Side-chain edits in a minibinder against a Microviridae nonstructural protein

The surface this binder covers is made of a helix, the edge of a neighboring sheet and the C-terminal stretch of the target, a nonstructural protein from an unclassified Microviridae phage (possibly just one domain of it). Every structure and effect below comes from a prediction model, so real binding may differ.

Target sequence: MILTIVATRDIKANAFAQPQFVQNIGHYMRAFSDEVNRKDENNLLWKHPEDFEIYELGKYDDNTAEFILHDKPKQLGVATNYVITKQ

Starting binder, 93 residues: SRSAAEIAREFAELLAENGDDPSGNPEAFRLLLELAREMGELGEEEVEFVDEDGDEQIQTYIDALFFLTSEFPGLLRRFLEQLAERLEEAERQ

The target's helix contributes Ile25, Gly26, His27, Met29, Arg30 and Ser33, with Asn81, Tyr82 and Ile84 further along the chain. The binder meets them mainly with its second and third helices. All edits are in the binder, and each mutant is compared with the baseline, meaning the best design so far. Both chains have an Arg30, so watch which is meant.

1. F66L changes helix 3, where Phe66 lies against target Gly26, Met29, Arg30, Ser33 and Tyr82. For this mutant, the predicted strength of binding shrinks sharply. The model cannot place the binder with any confidence. Leucine is probably too small to fill the space that the flat ring occupies between the target's helix and Tyr82.

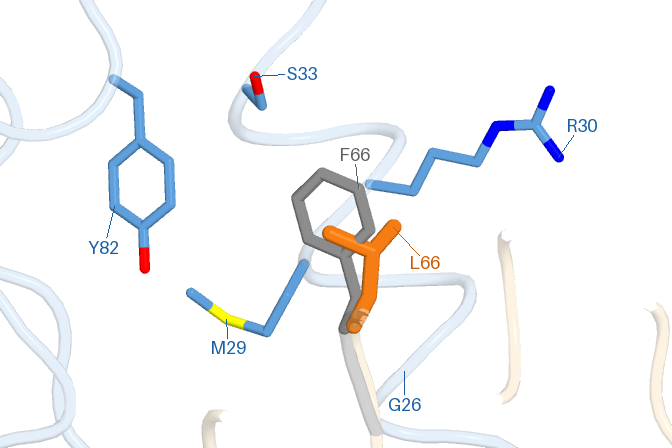
F66L laid onto the earlier design's pose near target Gly26, Met29, Arg30, Ser33 and Tyr82, with the old side chain gray, the new one orange and target residues blue. These views use one predicted model apiece and draw its polar contacts as dashes; the discussion ignores those that don't recur across predictions.

2. D63E lengthens Asp63 in helix 3, which touches and hydrogen bonds to target His27 and forms a salt bridge with target Arg30. Think of it as a neutral edit for predicted binding, so the baseline stays. Glu63 keeps the His27 contacts but loses the bridge, while binder Glu71 gains one with target Lys74. The two changes may offset each other.

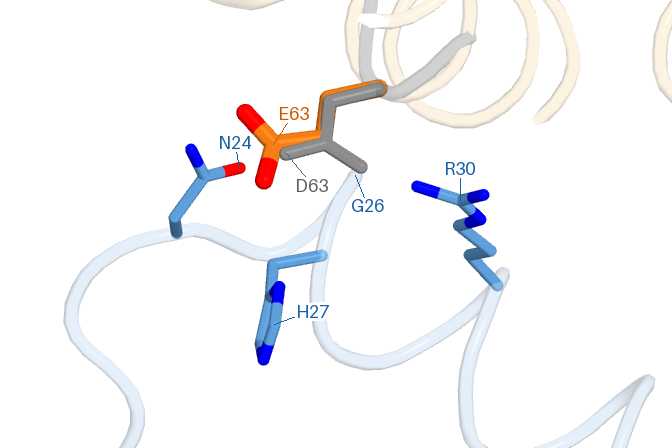
D63E beside target Asn24, Gly26, His27 and Arg30.

3. L33A and S70L come together. Leu33 in helix 2 rests on target Tyr82, and Ser70 in helix 3 only grazes target Met29, Lys74 and Leu76. The pair appears to improve predicted binding and becomes the baseline. Ala33 touches Tyr82 and Ile84, while Leu70 settles against Met29 and Leu76 and makes a backbone hydrogen bond to Lys74. Binder Arg30 also gains a backbone-to-backbone bond with target Asn81. Covering a greasy patch with leucine makes sense, but neither edit can take the credit alone.

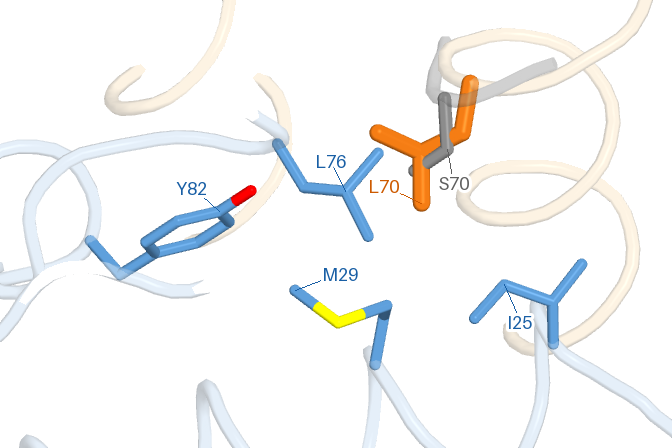
S70L among target Ile25, Met29, Leu76 and Tyr82.

4. F67L replaces a helix 3 ring that leans on target Ile25. The substitution enhances predicted affinity and is carried forward. Leu67 merely brushes Ile25 and Gly26, so added contact is not the explanation. Perhaps a smaller side chain lets the two helices sit together more comfortably.

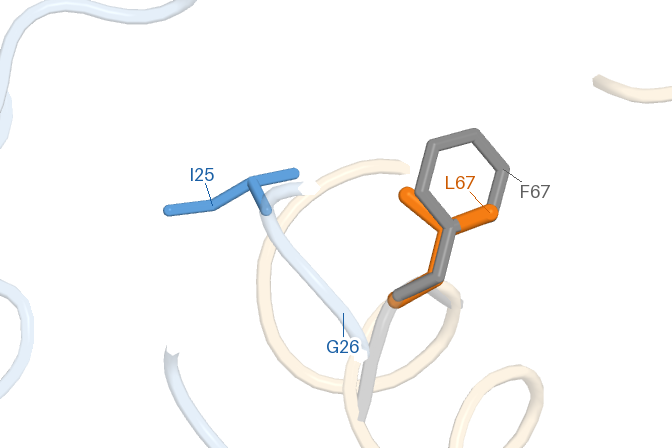
F67L next to target Ile25 and Gly26.

5. L67Y puts a ring where Leu67 skims target Ile25 and Gly26. In the model, it renders the binder far less potent at binding the target. Tyr67 presses on Ile25 as phenylalanine did. Both aromatics trail leucine, which suggests that bulk is unwelcome despite the extra contact.

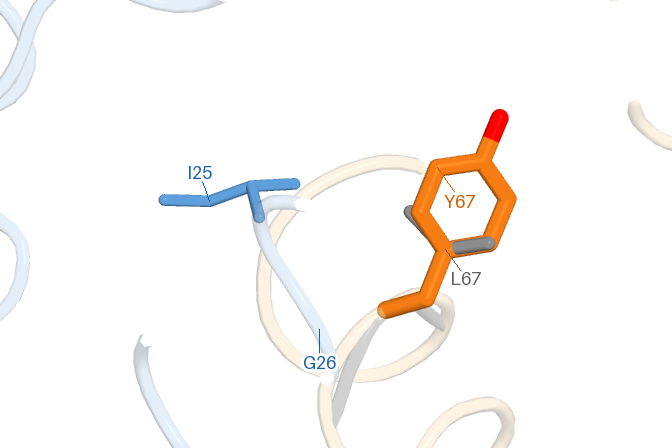
L67Y next to target Ile25 and Gly26.

6. A12V and R37H alter Ala12 in helix 1, which has no lasting target contact, and Arg37 in helix 2, which lies on target Ile84. This mutant may well bind more tightly than the baseline, according to the prediction, and both edits are kept. Val12 stays clear of the target and His37 remains on Ile84. Binder Phe29 gains target Leu76 and Gly77, while binder Ala33 and Glu34 lose Ile84. Helix 2 may be seating differently, though either edit could be responsible.

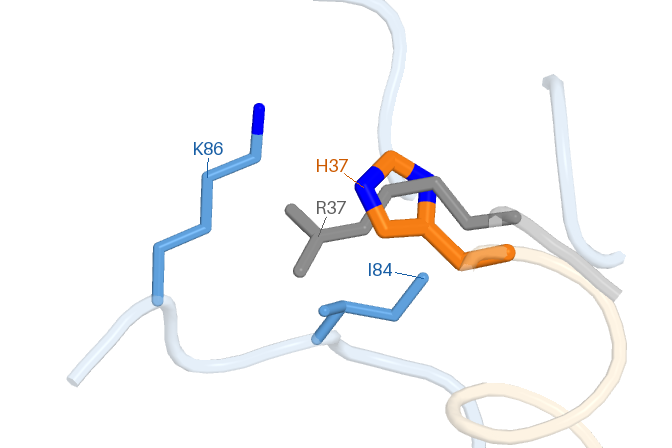
R37H with target Ile84 and Lys86.

7. F66Y adds a hydroxyl to the ring between the target's helix and Tyr82. E71V replaces Glu71 in helix 3, which touches target Ile25 and bridges to Lys59 and Lys74, despite the like charge of target Glu56 nearby. For this pair, the computed strength of binding falls steeply. Tyr66 keeps the ring's contacts and hydrogen bonds to Ser33, but Val71 has no salt bridges and hardly reaches Ile25. Binder Phe29 loses Leu76 and Gly77. The missing charge and a crowded hydroxyl are both plausible causes.

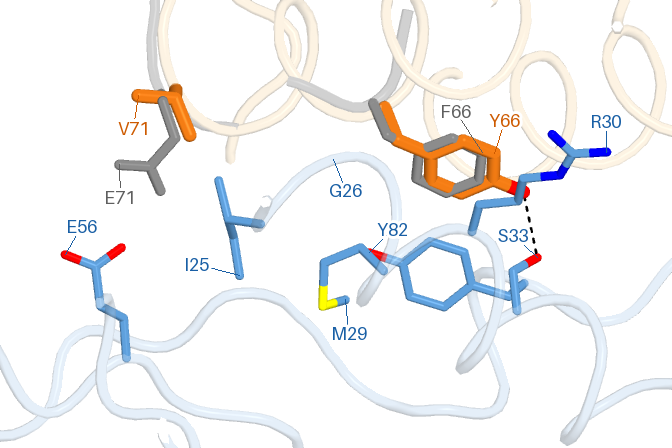
F66Y and E71V with target Ile25, Gly26, Met29, Arg30, Ser33, Glu56 and Tyr82.

8. H37Y enlarges the ring resting on target Ile84. Count it as neutral for modelled binding, with His37 staying in the baseline. Tyr37 keeps Ile84 and also touches and hydrogen bonds to target Lys86. A bond to a flexible lysine at the rim probably earns little, since water can serve as well.

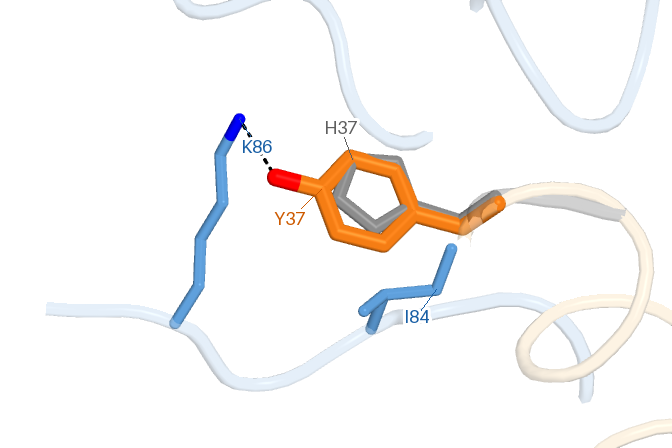
H37Y with target Ile84 and Lys86.

9. D63Q removes the charge from Asp63, the partner of target His27 and Arg30. It appears to impair predicted binding severely. Gln63 holds on to His27 but loses the Arg30 bridge, and binder Glu71 loses target Lys74. Glutamate also gave up the Arg30 bridge, on an earlier baseline and at no clear cost, so what matters may be having a negative charge nearby.

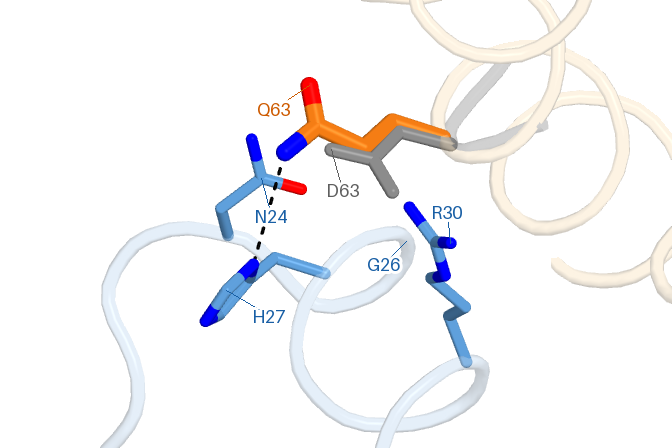
D63Q beside target Asn24, Gly26, His27 and Arg30.

10. A33D and F66Y change Ala33 and Phe66, which both touch target Tyr82, the ring also lying along the target's helix. The substitutions greatly reduce predicted affinity. Asp33 stays against Tyr82 and hydrogen bonds to target Ser33, which Tyr66 no longer touches. Binder His37 gains a bond to target Asp34, and binder Phe29 loses Tyr82. Two new polar groups may be costly to bury here. Both Tyr66 mutants fare poorly, but each carries a second edit.

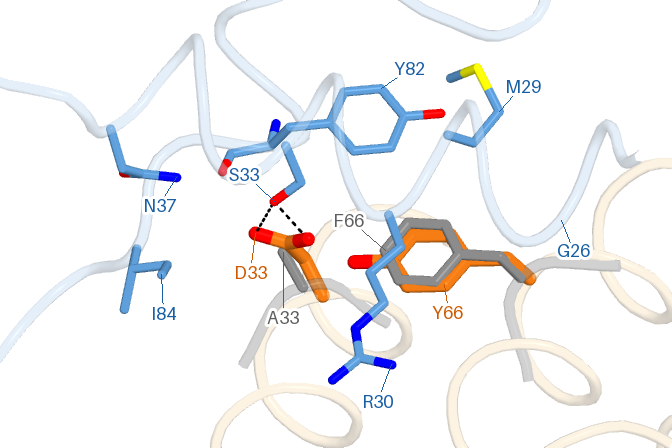
F66Y and A33D among target Gly26, Met29, Arg30, Ser33, Asn37, Tyr82 and Ile84.

11. A33G removes the methyl group that Ala33 sets against target Tyr82. This renders the binder less potent in the prediction. Gly33 loses Tyr82 and makes only glancing contact with target Ser33 and Ile84. It likely leaves a small gap, and glycine also tends to loosen a helix.

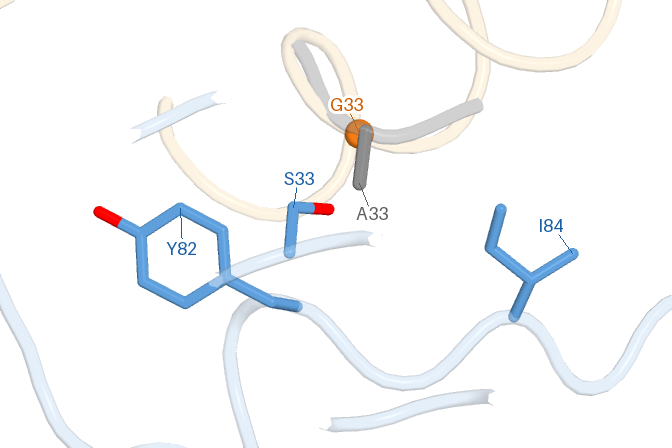
A33G near target Ser33, Tyr82 and Ile84.

12. R30D and E71K reverse two charges. Binder Arg30 in helix 2 bonds through its backbone to target Asn81, and Glu71 pairs with target Lys59 and Lys74. The mutant is expected to bind far less tightly than the baseline. It adopts a different pose, with Asp30 bonding to target Asn24 and Lys71 to the backbone of Asn81 and Val83. Repulsion from the target's lysines could disfavor the original arrangement, though R30D may contribute too.

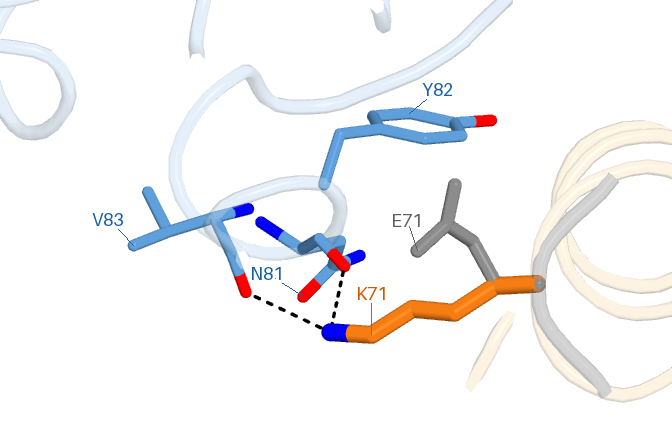
E71K with target Asn81, Tyr82 and Val83, the old binder laid onto the new pose.

13. E34I changes Glu34 in helix 2, which has no persistent target contact. L70Q changes Leu70, which rests on target Met29 and makes a backbone bond to Lys74. For this mutant, the predicted strength of binding shrinks. Ile34 reaches target Ile84. Gln70 keeps the backbone bond, touches Leu76 and hydrogen bonds to Tyr82 and the Leu76 backbone, but leaves Met29. Binder Phe29 loses Leu76 and Gly77, and Glu71 loses Lys74. The new bonds may not repay the lost packing.

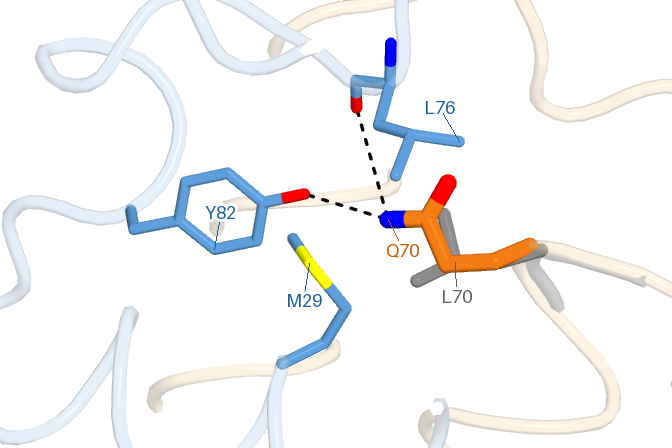
L70Q among target Met29, Leu76 and Tyr82.

14. P26L replaces Pro26 in helix 2, which grazes target Asn81, and L67V shortens Leu67, in light contact with target Ile25 and Gly26. Think of the pair as a major downgrade to predicted binding. Leu26 still just reaches Asn81, and Val67 brushes only Gly26. Binder Phe66 loses Tyr82, and Glu71 loses Lys74. Valine is a poorer helix former and proline may help start helix 2, so either edit could disturb the fit.

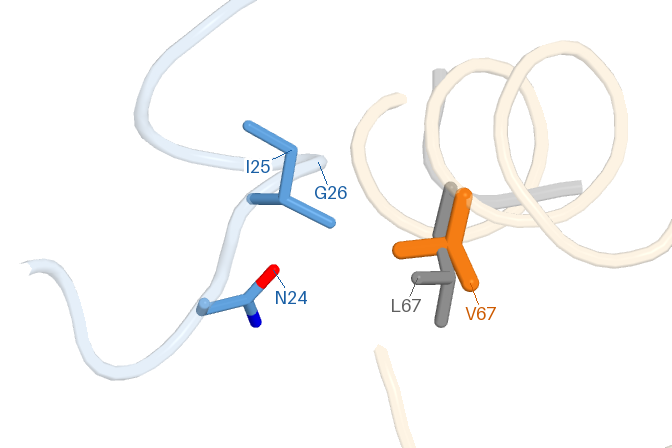
L67V near target Asn24, Ile25 and Gly26.

15. E44D shortens Glu44, a loop residue bridging to target Arg30, while L70Q replaces the leucine on target Met29. Together they appear to impair modelled binding badly. Asp44 keeps its bridge. Gln70 again trades Met29 for Leu76 and a bond to Tyr82, with the same losses at binder Phe29 and Glu71 as in mutant 13. That repetition casts suspicion on glutamine, although it is never tested alone.

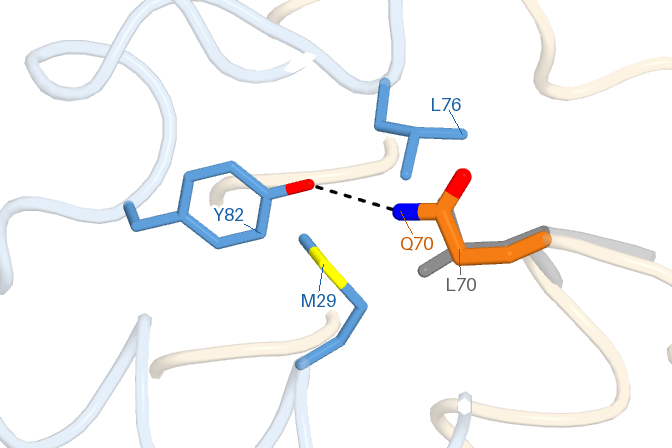
L70Q with target Met29, Leu76 and Tyr82.

16. E34Q swaps an acid for an amide at Glu34, which makes no regular contact with the target. The substitution raises predicted affinity and joins the baseline. Gln34 lies against target Ile84 and hydrogen bonds to the backbone of Thr85. An uncharged group is probably easier to place beside isoleucine, and an amide can donate hydrogen bonds as well as accept them.

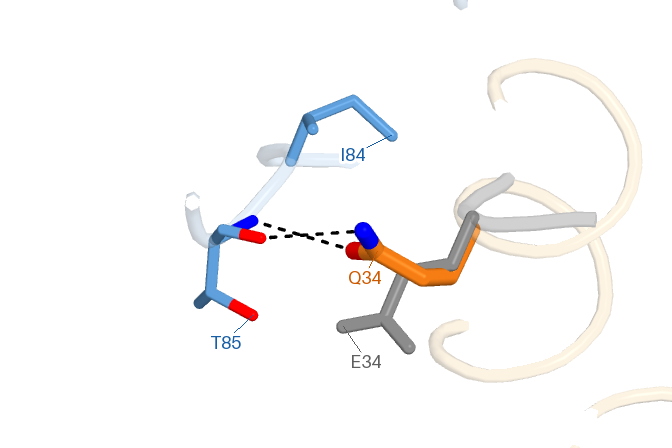
E34Q with target Ile84 and Thr85.

17. E71P puts proline in place of Glu71, which touches target Ile25 and bridges to Lys59 and Lys74. It renders the binder much less potent in the model. The pose shifts, leaving Pro71 on target Leu76 with no salt bridges. Binder Phe29 loses Leu76 and Gly77, and binder Ser1 loses target Gln87. Proline removes the charge and may also distort helix 3.

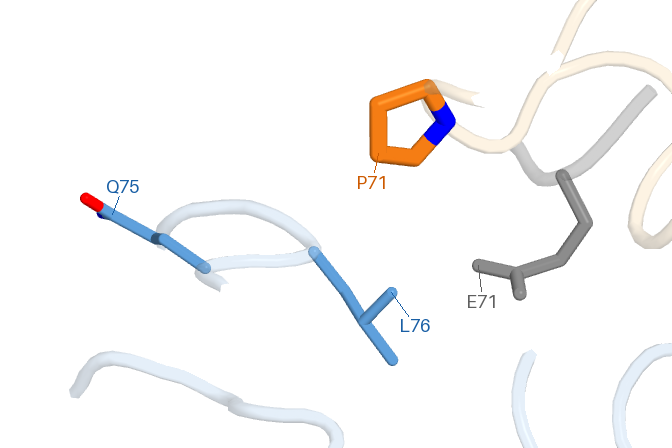
E71P with target Gln75 and Leu76, the old binder laid onto the new pose.

18. E44W and D63L replace both acids that bridge to target Arg30, with Asp63 also bonding to His27. This mutant is predicted to bind much less tightly than the baseline. Trp44 finds no stable contact, and Leu63 touches His27 without a hydrogen bond. Binder Ser23 and Leu70 gain target Lys74 and Ile25 respectively, but binder Phe66 loses Tyr82, and the bonds to target Asn81 and Asn24 disappear. Leaving the arginine without its acidic partners is a likely cause.

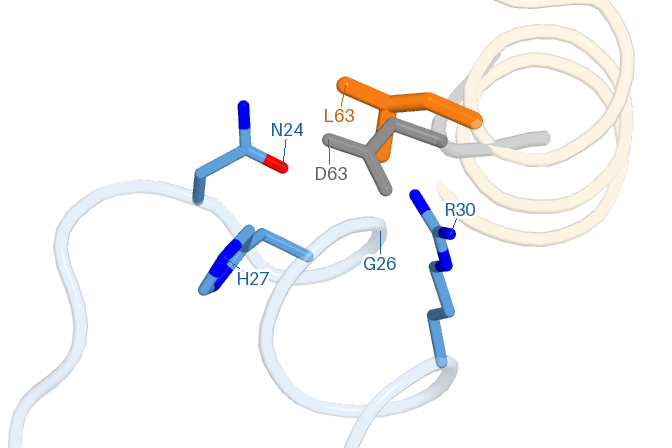
D63L beside target Asn24, Gly26, His27 and Arg30.

The best design overall is mutant 16, carrying A12V, L33A, E34Q, R37H, F67L and S70L. Its predicted binding is far better than that of the start, and its interface is modelled with confidence.

Final binder: SRSAAEIAREFVELLAENGDDPSGNPEAFRLLAQLAHEMGELGEEEVEFVDEDGDEQIQTYIDALFLLTLEFPGLLRRFLEQLAERLEEAERQ

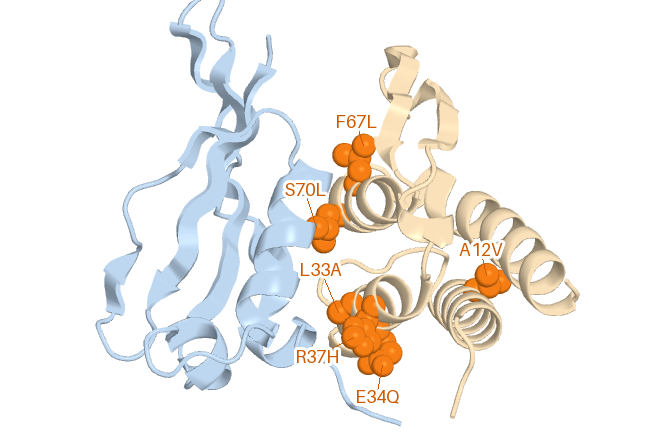
The final complex, with the target pale blue, the binder pale orange and side chains that differ from the start as orange spheres.

So what does this target want? The predictions favor a nonpolar center around target Met29, Leu76 and Tyr82. Binder Phe66 anchors it, with Leu70 on Met29, a small Ala33 on Tyr82 and Phe29 spanning Leu76, Gly77, Asn81 and Tyr82. Next to target Ile25 and Gly26, binder position 67 does best with leucine.

Around that center, they favor acids facing the target's basic residues: Glu44 and an acid at 63 toward Arg30, and Glu71 toward Lys59 and Lys74. At the Ile84 edge, glutamine suits binder position 34, and histidine or tyrosine serves about equally at 37.

On the same predictions, avoid leucine at binder position 66, aromatics at 67, glycine at 33, an uncharged residue at 63 and proline at 71. Asp33, Tyr66, Val67, Gln70, Val71 and Lys71 also look unpromising, although they are seen only in double mutants. Extra hydrogen bonds do not rescue mutants that disturb the central packing or the charge pairing.